The binder covered a stretch of β-sheet on an epoxide hydrolase from Chondromyces, together with the loops bordering it. The middle of this surface was largely nonpolar, built from valine, alanine and methionine side chains, while arginines and glutamates lined its rim. All structures and all gains, losses and neutral effects described here were computed rather than measured.

Target sequence: MSVVFEFIEALEHVEETGDVEPMARLFTPEAELSNLTMPHVERGVDGVRRFWAAYRGTFKAIRSEFRCVVEGERASALEWTSRARASDGAEVMCKGVSMLEHAGGKIRRFQTYIEPQVTRAPSSAA

Starting binder sequence: SESEEEREFRKKLLKVMVEFIENNPPGEGSMDEKLEKLVEMFKEALKGEKLSPKQIYIMKNFAKYVIKFQGYPIEDDEEFYEKFLKLLFRR

A model of the two together, with the target as the first chain:
Amino acid sequence: MSVVFEFIEALEHVEETGDVEPMARLFTPEAELSNLTMPHVERGVDGVRRFWAAYRGTFKAIRSEFRCVVEGERASALEWTSRARASDGAEVMCKGVSMLEHAGGKIRRFQTYIEPQVTRAPSSAA
Amino acid sequence: SESEEEREFRKKLLKVMVEFIENNPPGEGSMDEKLEKLVEMFKEALKGEKLSPKQIYIMKNFAKYVIKFQGYPIEDDEEFYEKFLKLLFRR
Repeated sequence: MSVVFEFIEALEHVEETGDVEPMARLFTPEAELSNLTMPHVERGVDGVRRFWAAYRGTFKAIRSEFRCVVEGERASALEWTSRARASDGAEVMCKGVSMLEHAGGKIRRFQTYIEPQVTRAPSSAA
Repeated sequence: SESEEEREFRKKLLKVMVEFIENNPPGEGSMDEKLEKLVEMFKEALKGEKLSPKQIYIMKNFAKYVIKFQGYPIEDDEEFYEKFLKLLFRR
């Protein structure tokens, strides 16, 4: 089974249920994960869980679609769009690219980039 | 709606990015050397194509993402963009 296919399925599971464990199992114990918009890199088993839990927890609802997928032997790139509902109820649309480094069906590095565009910032809670 | 040409353009870029990452390990070489190689790979994949300003902007962003993925900090976006353009339009 393709590591990209498994990643996409695990992401759908996170988005639908909030359960990050199937996603976390796709990563190595030494995995590194980052979002380009933040300076912090999450690392290791707990870091993987924190990363995906924070991802899901940002939104009341989120649904991602992948526009283009390129899977190589040791690296992959996925172009995506996401439609989300923020905690204040606002609708948000964004797009970007995620890059994966993988071996043996497991992901060791994951980095995602939101394309610079007019993206509505989440409203503050009031 | 997105045209087939736009999808194929982005797919060409993604394919180059994957190939670059697989063949150019993190932490080896200077940022300038890595960027030069990456831009040359983009140019070869897009040989003969006329590039719009929007396409150049996308290419610059994707190049930045790859360089950051390889572990190089980019502290000055304008300086990076100038380097990128110089390499892109070099004969």

In the starting model, the binder's first helix laid Leu14, Val18 and Ile21 across target Val70, Ala75, Ala77 and Met99, and its Glu22 hydrogen-bonded to the target backbone from Glu73 to Ala75. The third helix placed Phe62 against target Val97 and Phe69 against target Met99, Glu101, Arg109 and Gln111. Each variant was made from, and compared with, the best design so far, termed the reference.

Per the model, p.Glu2Gln + p.Glu22Asp + p.Tyr57His + p.Asn61Asp probably impaired recognition of the target. Gln2, in the binder's N-terminal loop, gave up the salt bridge to target Arg67, and Asp22 kept its hydrogen bond to target Ala75 but not those to Glu73 and Arg74. On the third helix, His57 lost a marginal contact and Asp61 brought negative charge near target Glu115. Lost polar bonds and added repulsion may both have contributed.

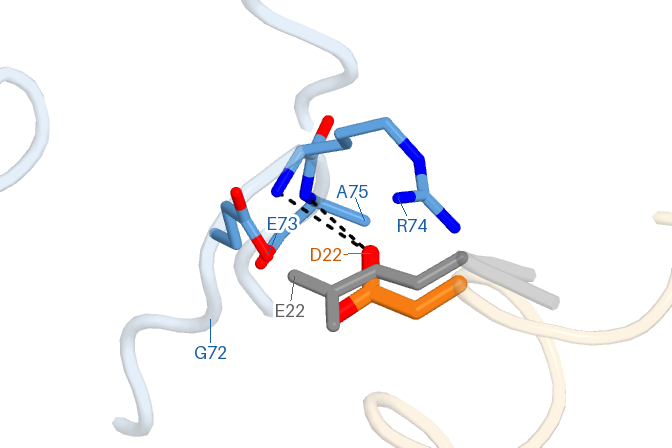
Binder p.Glu22Asp beside target Gly72 to Ala75, with the old side chain gray, the new one orange and target residues blue. Dashes in these pictures mark polar contacts in a single prediction; some don't hold up in repeat predictions, and the text doesn't count them.

If tested, p.Glu2Leu + p.Pro26Arg would be expected to come out ahead of the reference. Leu2 exchanged the salt bridge with target Arg67 for packing against it. In the loop after the first helix, Pro26 had only grazed the target, whereas Arg26 reached target Glu32 to form a salt bridge and lay against Arg109 despite their like charges. This longer reach plausibly helped, although neither substitution was isolated. Both were carried forward.

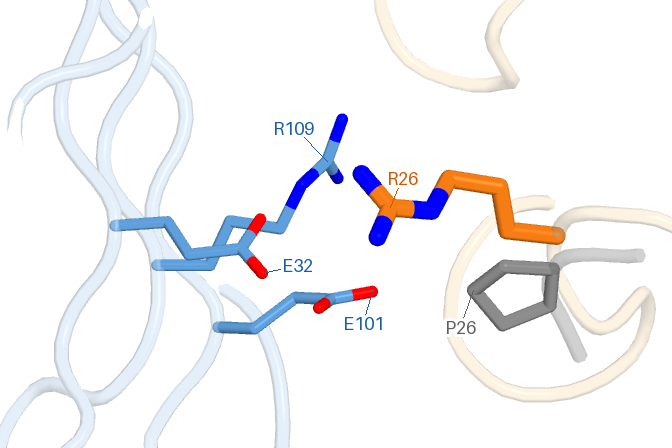
Binder p.Pro26Arg with target Glu32, Glu101 and Arg109.

Under p.Arg7Lys + p.Lys11Glu + p.Leu14Gln + p.Phe69Trp, interaction with the target was predicted to be disfavoured. Lys7 remained peripheral and Glu11 settled against target Cys68. Trp69 kept the phenylalanine's contacts and added target Leu100, but binder Arg26 lost its salt bridge. Gln14 gained hydrogen bonds to the backbone of target Cys68 and Ala77, yet placing an amide in a nonpolar patch may have cost more than they returned.

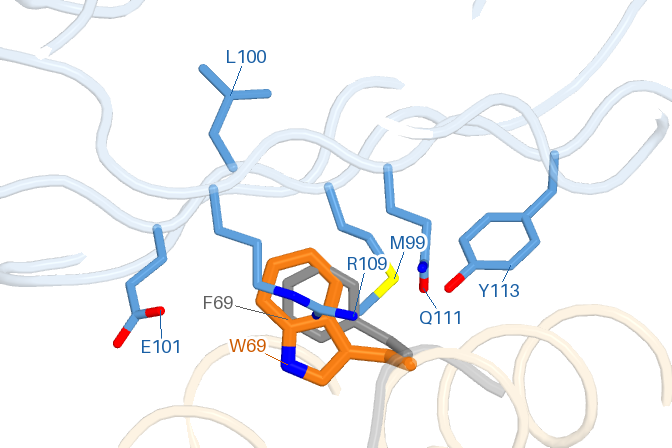
Binder p.Phe69Trp with target Met99, Leu100, Glu101, Arg109, Gln111 and Tyr113.

The model indicated that p.Leu2Glu + p.Lys11Arg + p.Arg26Pro + p.Val66Gly probably weakened recognition. Restoring the starting residues at positions 2 and 26 left both without lasting contacts, and Gly66 lost the valine's light touch on target Met99 while probably making the third helix less stable. New packing between Arg11 and target Cys68 apparently did not compensate.

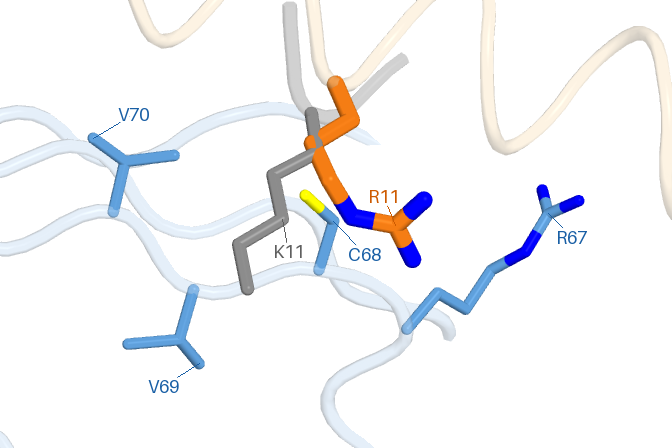
Binder p.Lys11Arg beside target Arg67 to Val70.

A binder carrying p.Val18Ala + p.Arg26Glu + p.Asn61Ser + p.Phe69Trp was predicted to fall far behind the reference. Val18 had fitted among target Val70, Ala75, Ser76 and Ala77, but alanine reached only Ala75, probably leaving a central gap. Glu26 paired with target Arg109 instead of Glu32, Ser61 made no lasting contact, and Trp69 lacked the backbone hydrogen bond to target Tyr113.

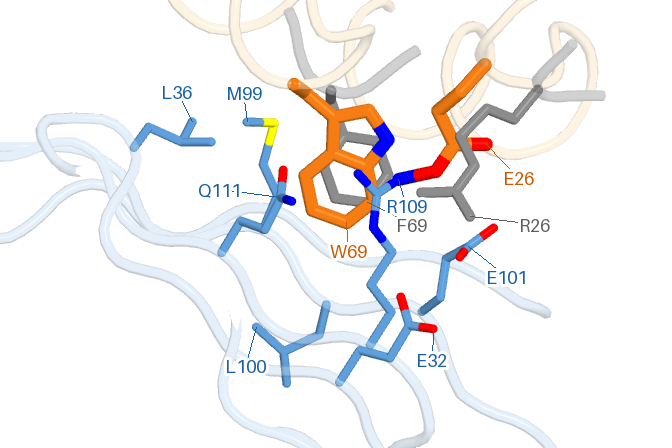
Binder p.Phe69Trp and p.Arg26Glu with target residues including Glu32, Met99 and Arg109.

With p.Met17Phe + p.Phe62His, the modelled interaction was disfavoured. Phe17, on the first helix, rested against target Met99 where methionine had only brushed it, and His62 still met target Val97. The more polar imidazole may have suited that valine less well, and binder Phe69 lost its backbone bond to target Tyr113, but the contacts offered no clear explanation.

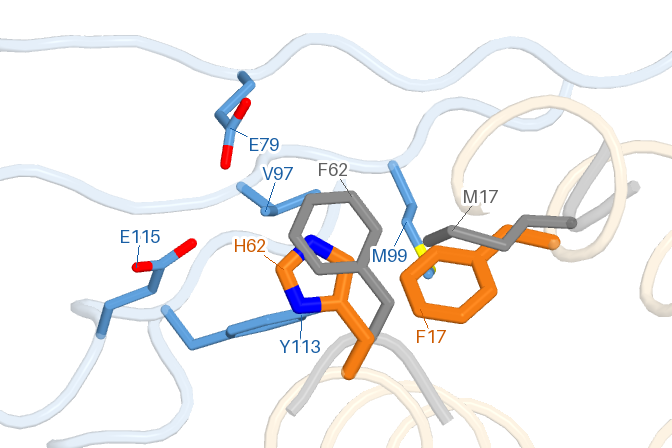
Binder p.Phe62His and p.Met17Phe with target residues including Val97 and Met99.

According to the model, p.Tyr57Ala + p.Tyr65Ala probably left recognition intact. Tyr57 had been marginal, while Tyr65 had covered target Val97, Tyr113 and Glu115. Ala65 retained Tyr113 and met Met99, and binder Asn61 now lay against target Glu115. Neither ring on the third helix therefore seemed essential, though the reference was kept.

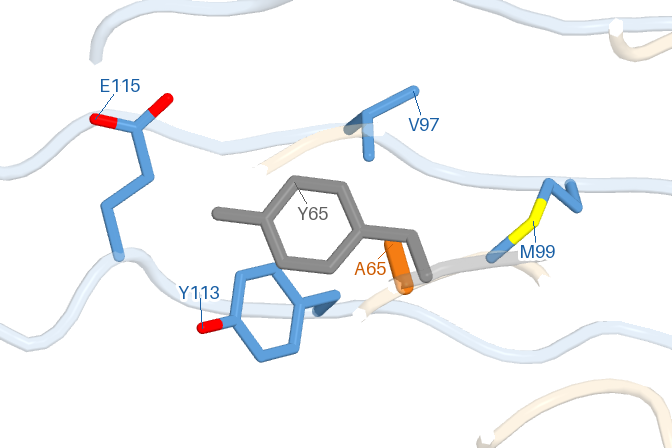
Binder p.Tyr65Ala with target Val97, Met99, Tyr113 and Glu115.

On testing, p.Arg26Glu + p.Phe69Ile would be expected to trail the reference. Glu26 again bridged to target Arg109. Ile69 met target Leu36, Met99 and Gln111, but lost the packing against Glu101 and Arg109 and the backbone bond to Tyr113. A short, branched side chain may have covered this broad patch less well than a flat ring.

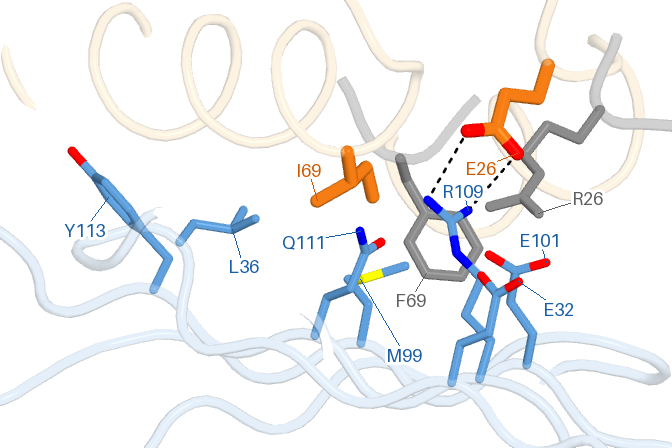
Binder p.Phe69Ile and p.Arg26Glu with target residues including Glu32, Met99, Glu101 and Arg109.

Under p.Lys15Gln + p.Val18Tyr + p.Ile21Leu + p.Phe69Tyr, binding was predicted to be strongly disfavoured. The binder could not be placed reliably, so its new contacts were unknown. The original residues had covered target Val70, Ala75 and Met99, among others, and a tyrosine may have been too bulky for the close fit at position 18.

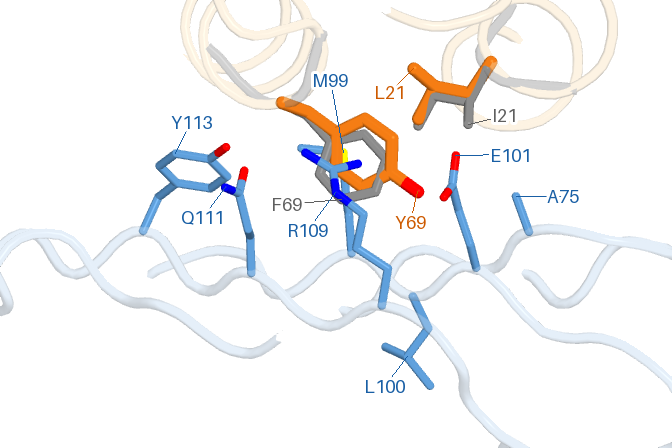
Binder p.Phe69Tyr and p.Ile21Leu, laid onto the earlier design's pose, with target residues including Ala75, Met99 and Arg109.

Per the model, p.Arg10Gln + p.Val18Ile probably impaired recognition severely. The binder shifted, and neither new residue held a contact with the target. Removing Arg10 from the first helix abolished its salt bridge to target Glu79, while the extra carbon of Ile18 may have crowded the sheet. Either could have prompted the displacement.

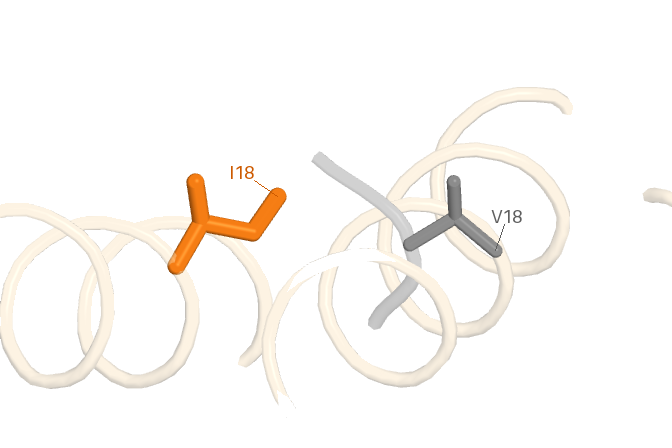
Binder p.Val18Ile, with the old binder laid onto the new pose and no target residue close enough to be drawn.

If tested, p.Leu2Gln + p.Phe62Asn would be expected to come out level with the reference, which was retained. Gln2 left target Arg67 and Asn62 only skimmed target Val97, while binder Val66 closed on target Met99. Neither original contact appeared indispensable, which also argued against a simple need for a nonpolar residue at position 62.

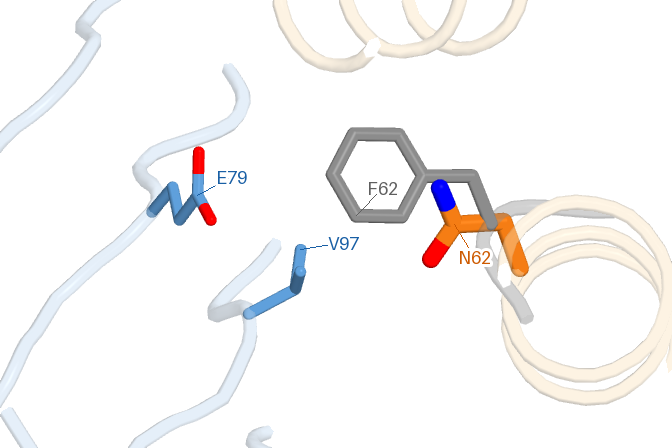
Binder p.Phe62Asn with target Glu79 and Val97.

For p.Leu2Phe + p.Leu14Met + p.Glu22Asp + p.Tyr65Trp, the computed interaction was less favourable. Phe2 moved from target Arg67 to Lys95, Met14 extended to target Leu78 and Glu79, and Trp65 added a backbone bond to target Tyr113. Asp22 this time preserved the backbone hydrogen bonds. Binder Val18 lost touch with target Ala75, but otherwise the contacts did little to explain the decline.

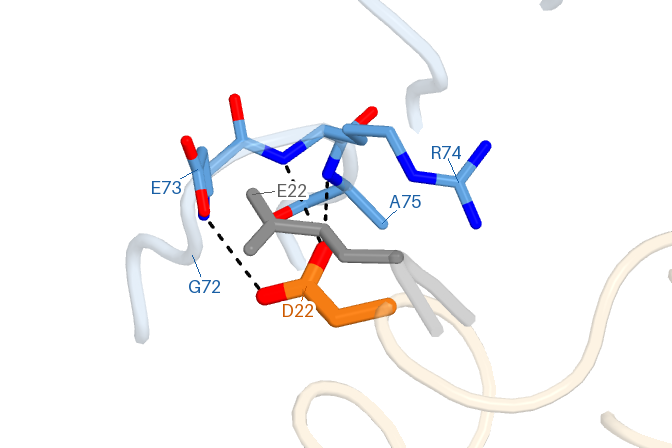
Binder p.Glu22Asp beside target Gly72, Glu73, Arg74 and Ala75.

The model suggested that p.Leu2Tyr + p.Val18His + p.Asn61His + p.Phe69Leu greatly impaired recognition. No dependable binding mode emerged. Positions 2 and 61 had been peripheral, so the likelier causes were a polar ring in the tight space over target Ala75 and Ala77, and the loss of the aromatic ring over target Met99.

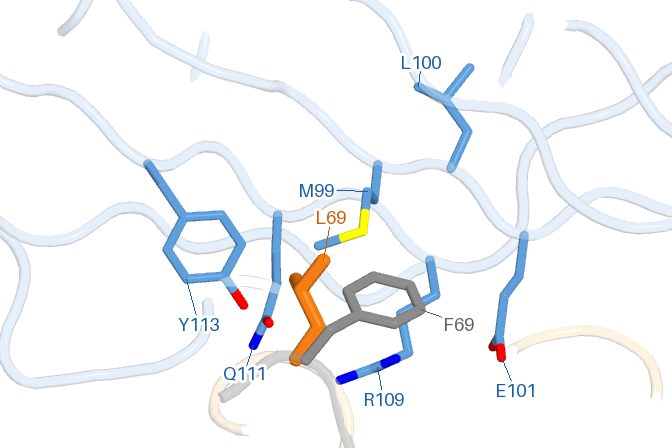
Binder p.Phe69Leu, laid onto the earlier design's pose, with target residues including Met99, Glu101 and Arg109.

In a test, p.Arg26Pro + p.Phe62Tyr + p.Tyr65Trp + p.Val66Ala would be expected to finish far behind the reference. The binder changed position, with Pro26 forfeiting the salt bridge to target Glu32, Tyr62 leaving target Val97 and Ala66 losing its slight contact with target Met99. Trp65 kept target Val97 and Tyr113 but not Glu115. Enlarging neighbouring rings may have disturbed the seating of the third helix.

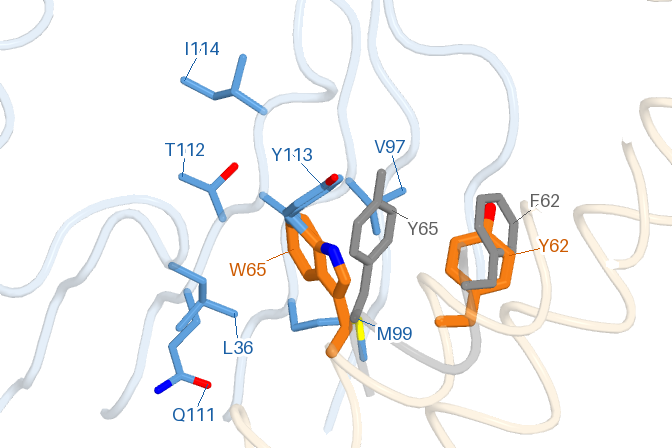
Binder p.Tyr65Trp and p.Phe62Tyr with target residues including Val97, Met99 and Tyr113.

Under p.Leu14Ala + p.Phe69Tyr, interaction was predicted to be heavily disfavoured. Ala14 retained target Val70 but no longer reached Cys68 or Ala77. Tyr69 preserved the ring's packing and hydrogen-bonded to target Glu101, yet lost the backbone bonds to Arg109 and Tyr113. The new polar bond apparently could not offset these losses and the thinner nonpolar centre.

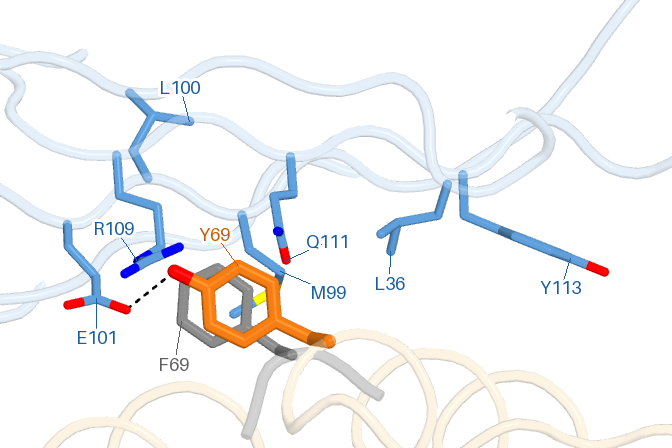
Binder p.Phe69Tyr with target residues including Met99, Glu101, Arg109 and Tyr113.

By the model's estimate, p.Glu22Tyr + p.Tyr65Lys + p.Lys68Leu + p.Phe69Arg sharply reduced recognition. The binder's placement was too uncertain to assign contacts. Tyr22 lacked the carboxylate suited to the target backbone around Arg74, and Leu68 replaced a lysine that had rested against target Leu36 and Tyr113. Lys65 and Arg69 would have put charges over target Val97 and Met99, with Arg69 possibly repelled by Arg109.

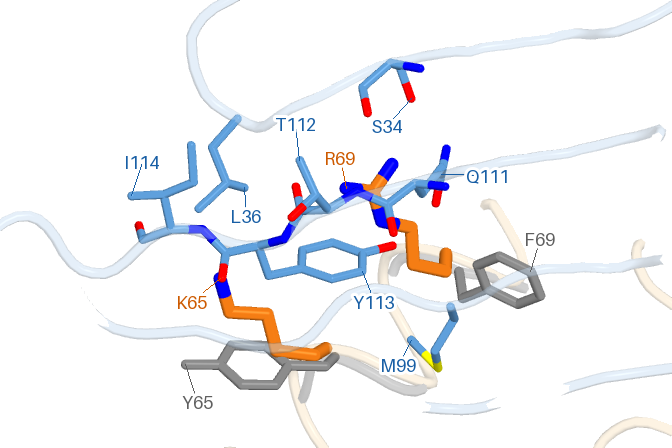
Binder p.Phe69Arg and p.Tyr65Lys, laid onto the earlier design's pose, with target residues including Leu36, Met99 and Tyr113.

If tested, p.Asn23Lys + p.Tyr65Phe would be expected to match the reference. Lys23, at the end of the first helix, stayed as marginal to target Arg74 as asparagine had been. Phe65 spread onto target Leu36, Met99 and neighbouring residues and gained a backbone bond to Gln111, while binder Leu14 traded target Val70 for Val97. Broader contact brought no evident predicted benefit, and the reference stood.

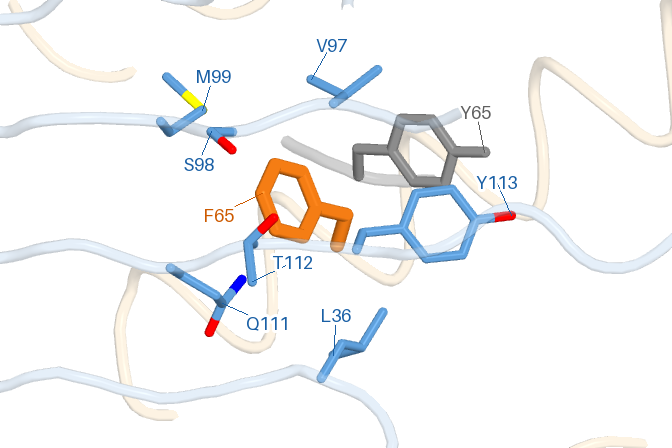
Binder p.Tyr65Phe with target residues including Leu36, Val97, Met99, Gln111 and Tyr113.

Under p.Asn61Phe + p.Lys64Phe + p.Tyr65Ala + p.Lys68Gly, interaction with the target was predicted to be favoured. Asn61 had only grazed target Glu115, whereas Phe61 covered Gly96, Tyr113, Ile114 and Glu115. Phe64, replacing a lysine with no lasting contact, took over target Leu36 and Tyr113 from binder Lys68. Ala65 kept target Tyr113, and the Gly68 backbone hydrogen-bonded to target Gln111. The small residues may have made room for the new rings around Tyr113, although their contributions were not separated. All four substitutions entered the reference.

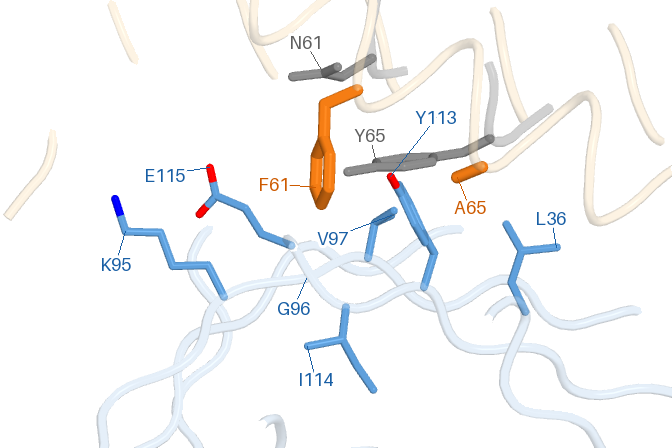
Binder p.Tyr65Ala and p.Asn61Phe with target residues including Gly96, Tyr113, Ile114 and Glu115.

Per the model, p.Lys11Glu + p.Arg26Glu probably left recognition intact. Glu11 lay against target Cys68 as lysine had, and Glu26 exchanged the salt bridge with target Glu32 for one with Arg109. With opposite charges side by side, this part of the rim seemed able to accept either sign. Neither substitution was adopted.

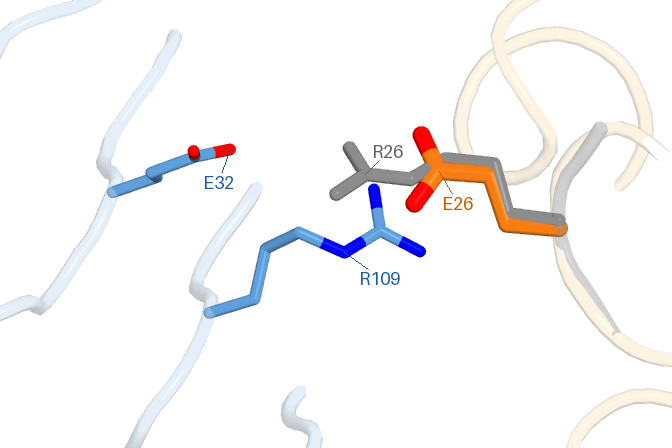
Binder p.Arg26Glu with target Glu32 and Arg109.

The best design overall thus carried p.Glu2Leu + p.Pro26Arg + p.Asn61Phe + p.Lys64Phe + p.Tyr65Ala + p.Lys68Gly. It was predicted to be far better than the start, with a confidently modelled interface.

Final binder sequence: SLSEEEREFRKKLLKVMVEFIENNPRGEGSMDEKLEKLVEMFKEALKGEKLSPKQIYIMKFFAFAVIGFQGYPIEDDEEFYEKFLKLLFRR

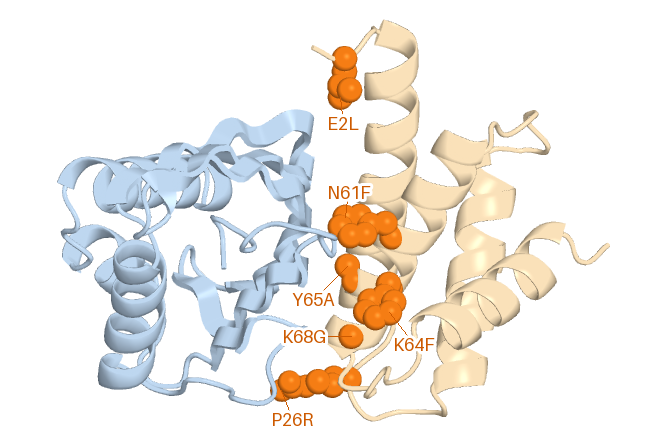
The whole final complex, with the target pale blue, the binder pale orange and the side chains that differ from the start as orange spheres.

Taken together, the predictions favoured a closely fitted nonpolar centre: binder Leu14, Val18 and Ile21 over the target patch of Val70, Ala75, Ala77 and Met99, and Phe69 between target Met99 and Arg109. Every variant altering position 14, 18 or 69 fared worse, and at position 18 always far worse, although none was changed alone. Around this centre, they favoured binder Arg10 paired with target Glu79, Glu22 bonded to the target backbone at Glu73 to Ala75, and a long charged residue at position 26 reaching target Glu32 or Arg109. Near target Tyr113, the preferred arrangement was aromatic rings at binder positions 61 and 64 with small residues at 65 and 68, while positions 2, 11, 23 and 57 appeared more tolerant. The predictions argued against shrinking, enlarging or adding polarity to the central side chains, and against assuming that more contacts meant stronger binding.